Biochemist: The target is a NADAR domain-containing protein from Gammaproteobacteria.

Target sequence: MFFDRQDENLLTLTRDDATHPLASYSKHAFELDGFEWPSVEHYYQAMKFDDAEYREQIRQASHPAEASKLGKSRKHQKRKNWKKNSVTYMTRGTYIKCRTHPDVAQVLLNSGDLAIKEVSQYDYFWGGGRDMRGDNEFGKLLMGIRAKLLAEKASI

Starting minibinder: GEEEIEKEVEEEVKLNIERLRDAYELGEIEVYIEDAVDYVYEHEDPEDADALEKALKAYYKDPSNEGLVKKVLRRVFRKKYKRKAAQ

The two are predicted to dock like this:
């Protein structure tokens, strides 16, 4: 039985679990910045670069894993402000995915007020990592988007 | 101040060395190297990513090279905490 029920005090996921609707690897396409993106991961990785041809190569990747590999290239220079803006781009892609796909938004809203933690073993920036002491920036952005979606629902 | 920055740096280095040792003992060092280098490349100074990768690969060949990893980590985290203190 593979995670058919979340921890009652904590929602956990890994960003690279394409079967999880909240993962950046989920294949929930959306339009942003004038293009259709097959996943949040495609968008995030492409936005690292000013080179439009390389961004298009990343957008055309057949799988989020390939987009991620291309985005980690050291042969292509990242845009000047990337480390300052990385969380912003991940957040923008994730928010628009939620607005584009009501079923994804509902998974997030159904988590109520649970803490959300990204639990990839060695990603100490986006998640907690093996020791659960990482920054959990992906969990934080999901909780922020959840709050924003809830406020939008209440104002209707 | 400078003493607070050095304390933060040594705490972060200690934590990251513990994580490295755990990954090595679990036989997961290659995944650890990939993610640690990616972190520095994406979120810290990209120039330190190549240095970190070299030090981590040296550690993988011979764990007595832990000092090489510490040296790079100190440089990474000094830049991080000086940047945060200036903000």
């Amino acid at each position: 039985m593979f995670f058919d029920r979340q921890d009652e005090n904590l929602l956990t996921l890994t960003r690279d679990d394409a079967t999880h609707p909240l993962a950046s690897y989920s294949k929930h396409a959306f339009e942003l910045d004038g293009f259709e993106w097959p996943s949040v991961e495609h968008y995030y990785q492409a936005m690292k670069f000013d080179d439009a041809e390389y961004r298009e190569q990343i957008r055309q990747a057949s799988h989020p894993a390939e987009a991620s590999k291309l985005g980690k290239s050291r042969k292509h220079q990242k845009r000047k402000n990337w480390k300052k803006n990385s969380v912003t781009y991940m957040t923008r892609g994730t928010y628009i995915k939620c607005r584009t796909h009501p079923d994804v938004a509902q998974v997030l809203l159904n988590s109520g007020d649970l803490a959300i933690k990204e639990v990839s073993q060695y990603d100490y920036f986006w998640g907690g990592g093996r020791d659960m002491r990482g920054d959990n920036e992906f969990g934080k952005l999901l909780m922020g988007i959840r709050a924003k979606l809830l406020a939008e629902k209440a104002s209707i | 101040g400078e003493e607070e920055i050095e304390k933060e740096v040594e705490e972060e280095v200690k934590l990251n060395i513990e994580r490295l040792r755990d990954a090595y003992e679990l036989g997961e060092i290659e995944v650890y190297i990939e993610d640690a280098v990616d972190y520095v490349y994406e979120h810290e100074d990209p120039e330190d990513a190549d240095a970190l990768e070299k030090a981590l690969k040296a550690y993988y060949k011979d764990p007595s090279n832990e000092g090489l990893v510490k040296k790079v980590l100190r440089r990474v985290f000094r830049k991080k905490y000086k940047r945060k203190a200036a903000q």

Structural biologist: Every structure and outcome here is a computed prediction, with no measurement behind it.

Biochemist: The first trial is Y32T with V37R. In the binder's second helix, Tyr32 rests against target Tyr122 and Val37 grazes target Arg74. What happens?

Structural biologist: The pair is predicted to diminish binding. Thr32 has no steady partner, Arg37 brings positive charge near target Arg74, and binder Glu53 loses its salt bridge to that arginine. Lost packing and repulsion may both contribute. The starting design remains the parent sequence.

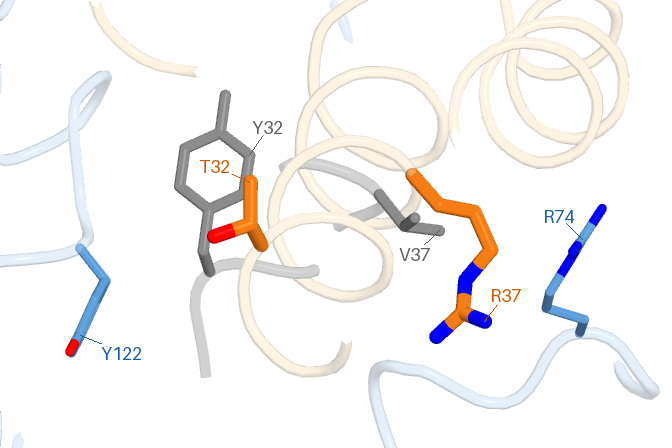
Y32T and V37R near target Tyr122 and Arg74, with old side chains gray, new ones orange and target residues blue. These views use one predicted model apiece and draw its polar contacts as dashes; a bond that most other predictions lack is treated as absent in the text.

Biochemist: What about D38N, Y39W, E42Y and E44W? Asp38, Tyr39 and Glu42 engage the target's Lys72, Phe125 and Lys48, respectively, and loop residue Glu44 brushes its Lys83.

Structural biologist: Predicted binding diminishes sharply, and the binder cannot be placed reliably. Removing acids that face lysines is a plausible cause, but no single mutation can be blamed.

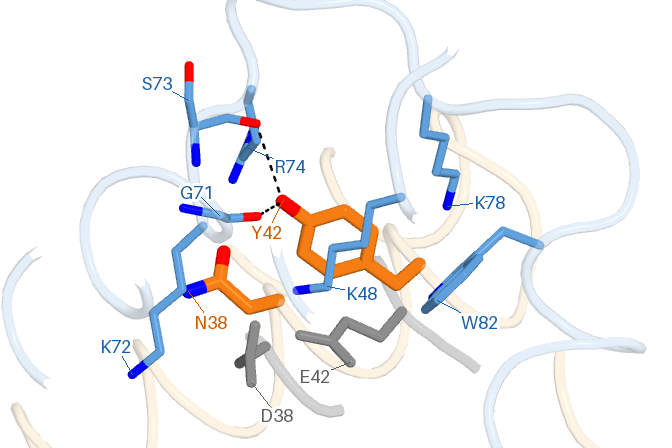
E42Y and D38N with target Lys48, Lys72, Arg74 and Lys78.

Biochemist: And E44D with R78K? Binder Glu44 only skims target Lys83, while Arg78, in the binder's fourth helix, has no lasting target contact.

Structural biologist: They are predicted to diminish binding, despite preserving charge. Asp44 still skims that lysine, and binder Tyr39 even gains contacts with target Tyr124 and Asp135. The contacts don't explain the decline.

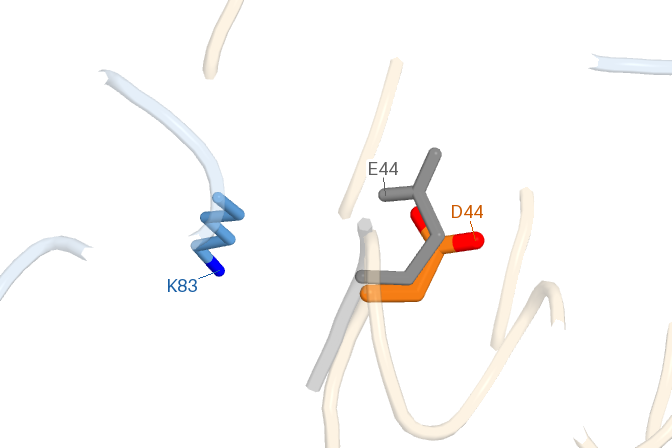
E44D beside target Lys83.

Biochemist: Next come L15F, R19V, E44F and D50N. In the first helix, Arg19 meets target Tyr124 and Asp131; in the third, Asp50 pairs with target Arg74. Binder Leu15 and Glu44 make only glancing contact.

Structural biologist: This set is predicted to diminish binding greatly, leaving no trustworthy arrangement of the complex. Valine and asparagine cannot form the old salt bridges, which may be part of the reason.

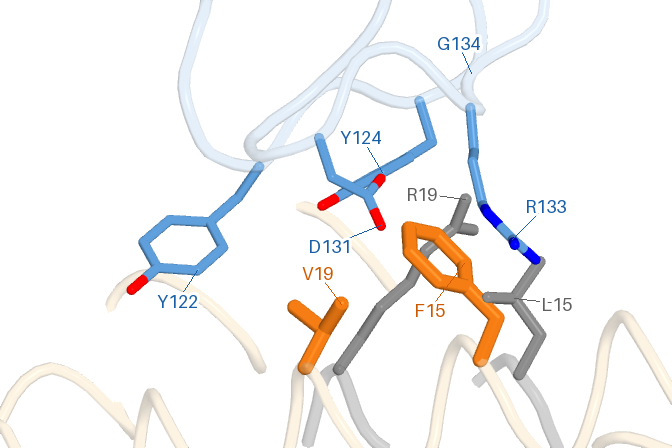
R19V and L15F near target Tyr124, Asp131 and Arg133.

Biochemist: How do L15D and E28I fare? Leu15 lies at the edge of target Asp131 and Arg133. Glu28 hydrogen-bonds to target Tyr122 and pairs with target Arg130.

Structural biologist: Binding is predicted to diminish steeply, and the binder's position becomes uncertain. Isoleucine cannot supply Glu28's polar interactions, and Asp15 might repel target Asp131.

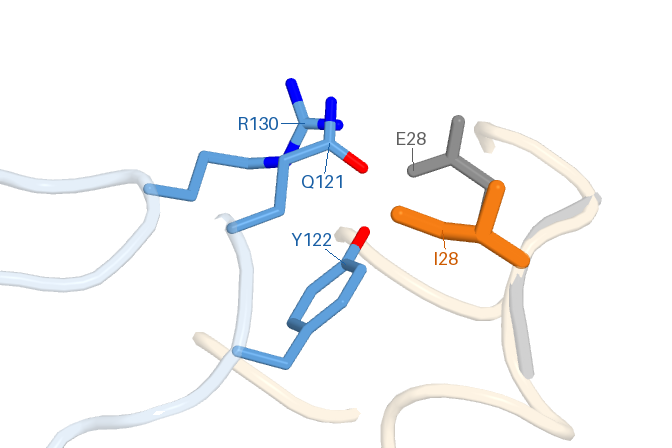
E28I overlaid on the parent's pose, with target Gln121, Tyr122 and Arg130.

Biochemist: What of V31E and D35V? Both original residues sit in the second helix, against target Tyr122.

Structural biologist: Together they are predicted to boost binding, and both enter the parent sequence. Each keeps that contact, Val35 also reaches target Asp123, and binder Asp22 gains a salt bridge to target Arg130. Valine probably suits a spot between an aromatic ring and an acid better than aspartate does, though its effect isn't isolated.

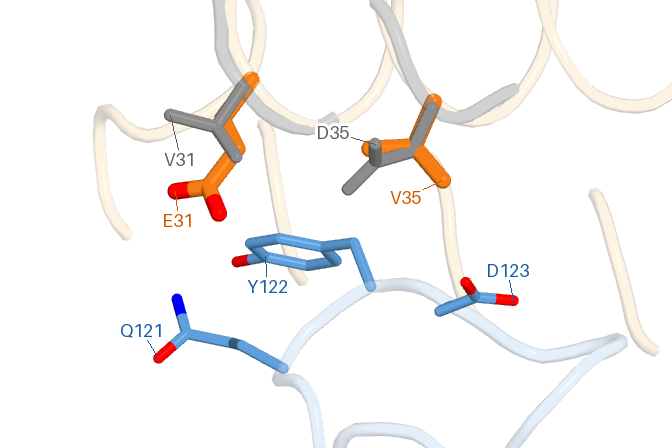
D35V and V31E with target Gln121, Tyr122 and Asp123.

Biochemist: Now take R19L, E28Y, V37E and E44Y. Arg19 pairs with target Asp131, Glu28 hydrogen-bonds to target Gln121 and Tyr122, and binder Val37 and Glu44 are peripheral.

Structural biologist: The combination is predicted to diminish binding severely. No dependable placement emerges, so I can only suspect the loss of the polar links made by Arg19 and Glu28.

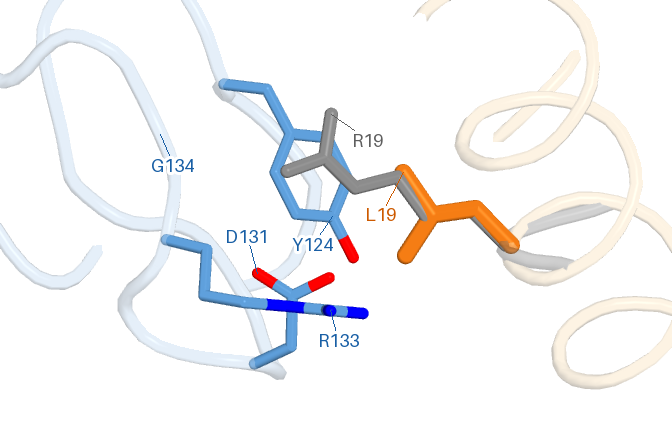
R19L overlaid on the parent's pose, near target Tyr124, Asp131 and Arg133.

Biochemist: And Y32R, E42Y, H43Q and A49Q? On the target, Tyr122 meets binder Tyr32; Tyr44 and Lys48 meet binder Glu42; and Ser86, Phe125 and Trp126 meet binder His43. Ala49 has no regular partner.

Structural biologist: Predicted binding is greatly diminished, and the binder shifts. Tyr42 takes over His43's target patch but has no salt bridge to Lys48, and binder Asp38 loses its bridge to target Lys72. The bulky ring may displace the helix, although the other mutations could contribute.

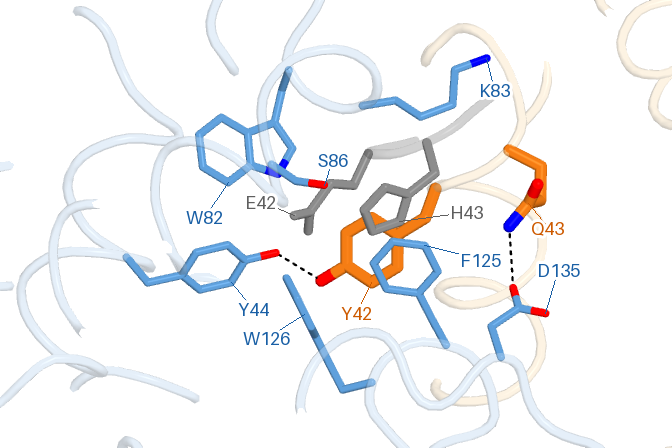
E42Y and H43Q near target Tyr44, Ser86, Phe125 and Trp126, with the old binder overlaid on the new pose.

Biochemist: What does A23L do alone? Ala23, in the first helix, lies against target Tyr122.

Structural biologist: It is predicted to diminish binding sharply. Leu23 touches target Tyr122 and Arg130, but neighboring contacts rearrange: binder Glu28 replaces Asp22 as that arginine's partner, and binder Glu53 loses target Arg74. The site seems to need a small side chain.

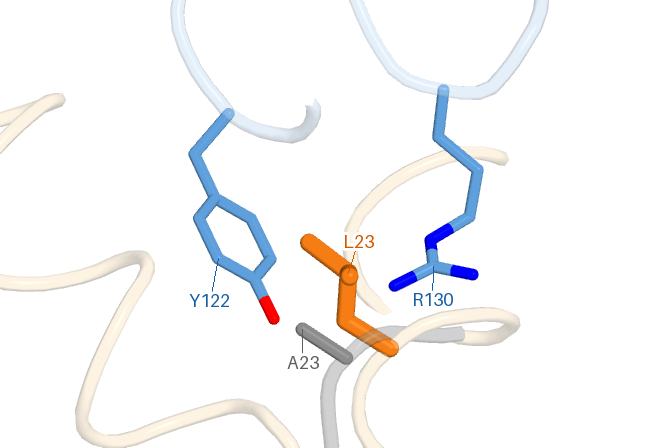
A23L with target Tyr122 and Arg130.

Biochemist: How about Y41D? Tyr41, in the second helix, leans on target Arg74 and Lys78, with a backbone hydrogen bond to the latter.

Structural biologist: This mutation is predicted to boost binding and joins the parent sequence. Asp41 stays against the arginine and forms a salt bridge with the lysine. Negative charge likely complements this basic loop better than an aromatic ring.

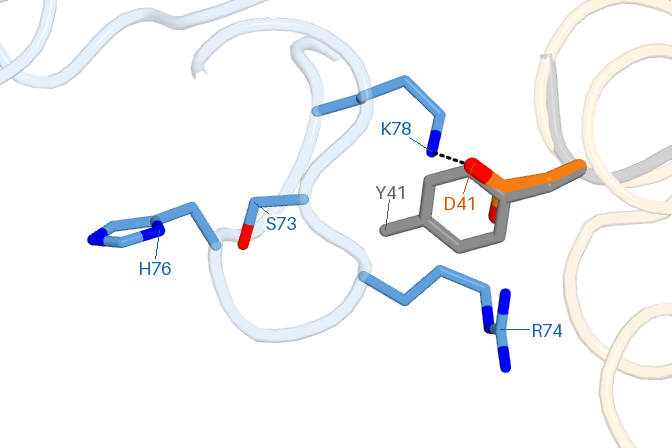
Y41D beside target Arg74 and Lys78.

Biochemist: Then E42D with R83K? Glu42 hydrogen-bonds to target Tyr44 and pairs with target Lys48. Binder Arg83 sits against target Lys83.

Structural biologist: Predicted binding is about unchanged, so neither is kept. Asp42 gives up the tyrosine but bridges target Lys48 and Lys78, perhaps an even trade. Binder position 83 still faces a like charge.

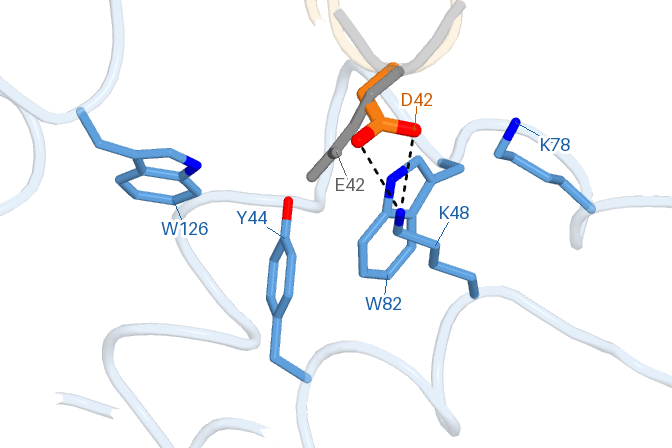
E42D with target Tyr44, Lys48 and Lys78.

Biochemist: What follows from L15W and E31L? Leu15 hardly reaches target Asp131 and Arg133, and Glu31 rests on target Tyr122.

Structural biologist: They are predicted to diminish binding substantially. Leu31 keeps its contact, and Trp15 presses against target Tyr124, Asp131 and Arg133. However, binder Glu18 and Asp22 lose their salt bridges, and binder His43 its hydrogen bond. The added bulk may disrupt more than it contributes.

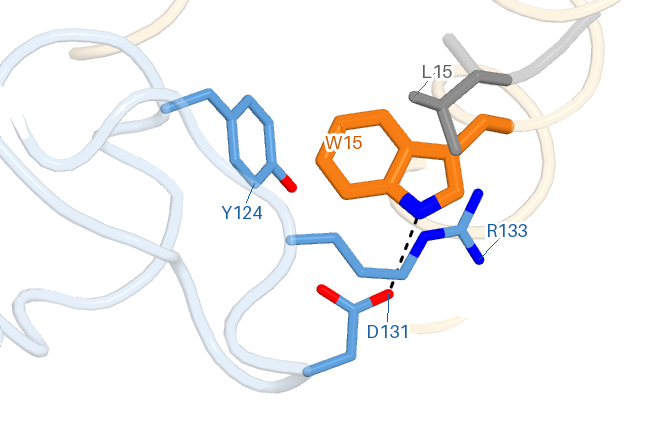
L15W with target Tyr124, Asp131 and Arg133.

Biochemist: Consider L26R, E28D, V37A and Y39P. Leu26 contacts target Arg130, Glu28 bonds to target Gln121 and Tyr122, Val37 grazes target Arg74, and Tyr39 meets target Phe125.

Structural biologist: Here predicted binding diminishes drastically, with no credible docking arrangement. Proline may distort the second helix, and Arg26 could repel target Arg130.

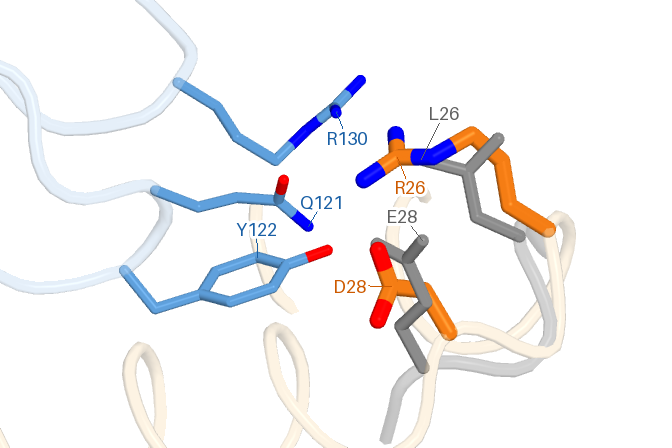
E28D and L26R overlaid on the parent's pose, near target Gln121, Tyr122 and Arg130.

Biochemist: And V37A, Y39N, E42D and A51E? Binder Val37, Tyr39 and Glu42 have the contacts we've described, and Ala51, in the third helix, has no stable one.

Structural biologist: These are predicted to boost binding, and all four pass into the parent sequence. Asn39 hydrogen-bonds to target Asp123, Asp42 bridges target Lys48 and Lys78, and binder Asp38 gains a bridge to target Arg74. Ala37 stays marginal and Glu51 finds no partner. Better polar matching may explain it, but E42D's earlier neutral trial suggests that mutation isn't enough alone.

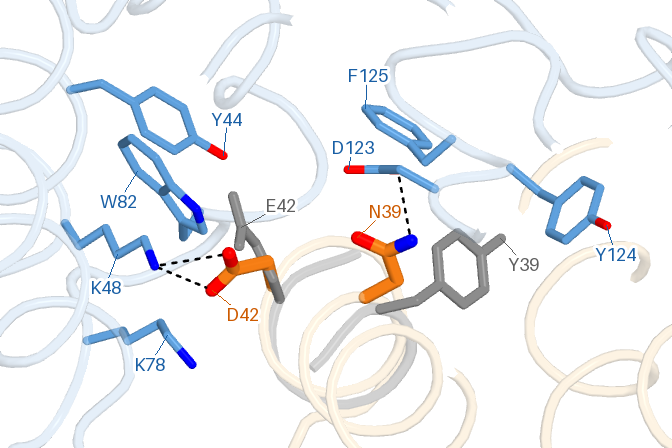
E42D and Y39N with target Lys48, Lys78, Asp123 and Phe125.

Biochemist: What about D22R and E44Q? Asp22 pairs with target Arg130, and Glu44 brushes target Lys83.

Structural biologist: Binding is predicted to hold roughly steady, and the parent sequence stands. Arg22 scarcely touches the target arginine, but binder Glu28 picks up a salt bridge to it while releasing target Gln121, possibly compensating.

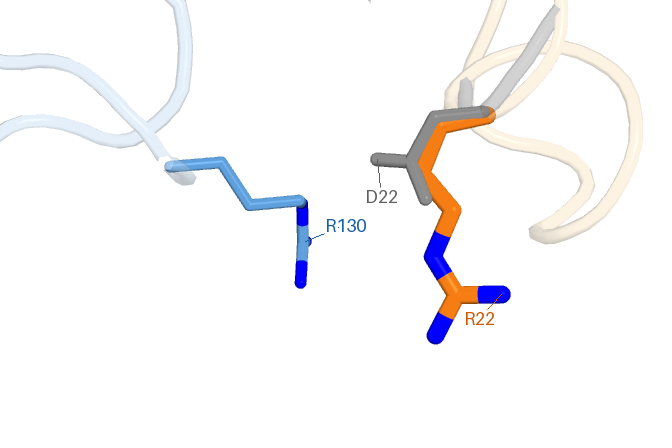
D22R beside target Arg130.

Biochemist: How do H43E and E44D compare? His43 hydrogen-bonds to target Ser86 and nestles against target Phe125 and Trp126, while Glu44 remains peripheral.

Structural biologist: They are predicted to diminish binding. Glu43 turns to the backbone of target Asn81, Trp82 and Lys83, and binder Asp38 trades target Lys72 and Arg74 for Lys48. Leaving the aromatic patch may be costly, though E44D also appears in an earlier decline.

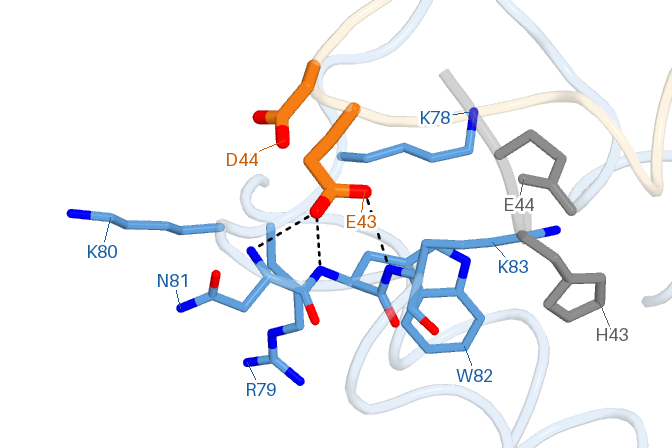
H43E and E44D near target Asn81, Trp82 and Lys83, with the old binder overlaid on the new pose.

Biochemist: And D41Q with H43Q? Asp41 pairs with target Lys78, and His43 occupies that same aromatic patch.

Structural biologist: There is little predicted change, so neither carries forward. Gln41 hydrogen-bonds to the lysine, and Gln43 retains target Ser86 and Phe125. Polar substitutes seem adequate here, so position 41 may not strictly need a charge.

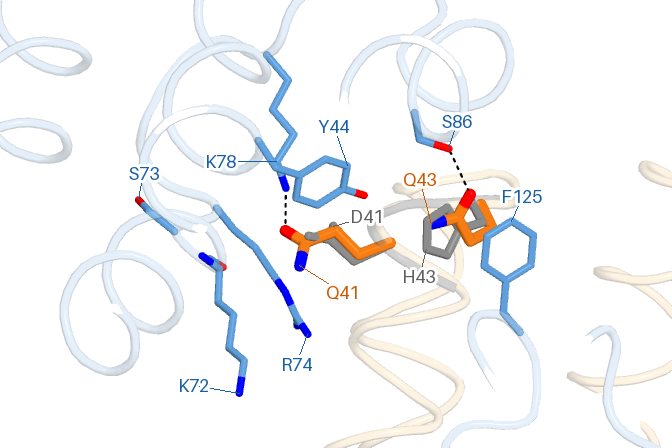
H43Q and D41Q with target Arg74, Lys78, Ser86 and Phe125.

Biochemist: What does A37E do? Ala37 only just reaches target Arg74.

Structural biologist: Predicted binding stays about level, and alanine is retained. Binder Glu37 and Asp41 gain salt bridges to that arginine as binder Asp38 and Glu53 lose theirs. The acids appear to compete for one partner.

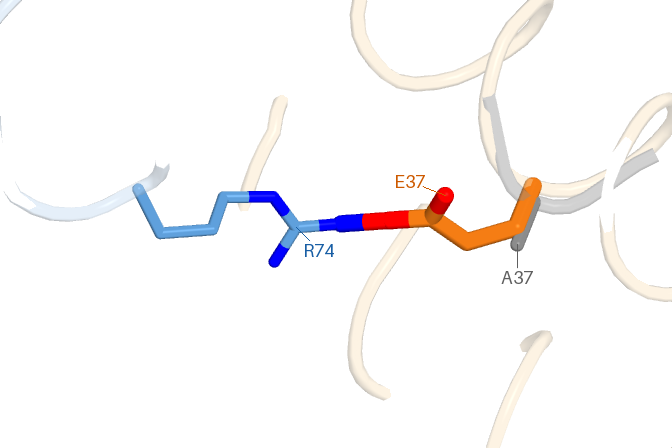
A37E beside target Arg74.

Biochemist: Which design is best overall?

Structural biologist: The one carrying V31E, D35V, V37A, Y39N, Y41D, E42D and A51E. Together they are predicted to boost binding greatly over the start, with a confidently modelled interface.

Final sequence: GEEEIEKEVEEEVKLNIERLRDAYELGEIEEYIEVAADNVDDHEDPEDADELEKALKAYYKDPSNEGLVKKVLRRVFRKKYKRKAAQ

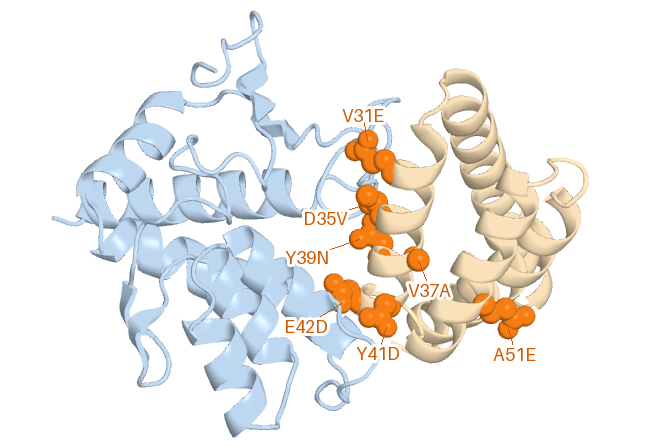
The final complex, with the target pale blue, the binder pale orange and side chains that differ from the start as orange spheres.

Biochemist: So what does this target want from a binder?

Structural biologist: The predictions favor close packing around target Tyr122, supplied by the binder's small Ala23, hydrogen-bonding Glu28, aromatic Tyr32 and nonpolar Val35, alongside Glu31. Nearby, binder Glu18 and Arg19 complement the charges of target Arg133 and Asp131.

They also favor acids at binder positions 38, 41, 42, 50 and 53, facing the target's Lys48, Lys72, Arg74 and Lys78, though glutamine seems tolerated at 41. Binder Asn39 offers a hydrogen bond to target Asp123, and histidine or glutamine at 43 can reach target Ser86 and Phe125.

They disfavor enlarging Ala23 to leucine. Less certainly, because these mutations come in groups, they argue against bulky rings at binder position 15, arginine at 37, proline in the second helix, and replacing Arg19 or Glu28. A new contact seems to offer little when it displaces an existing one.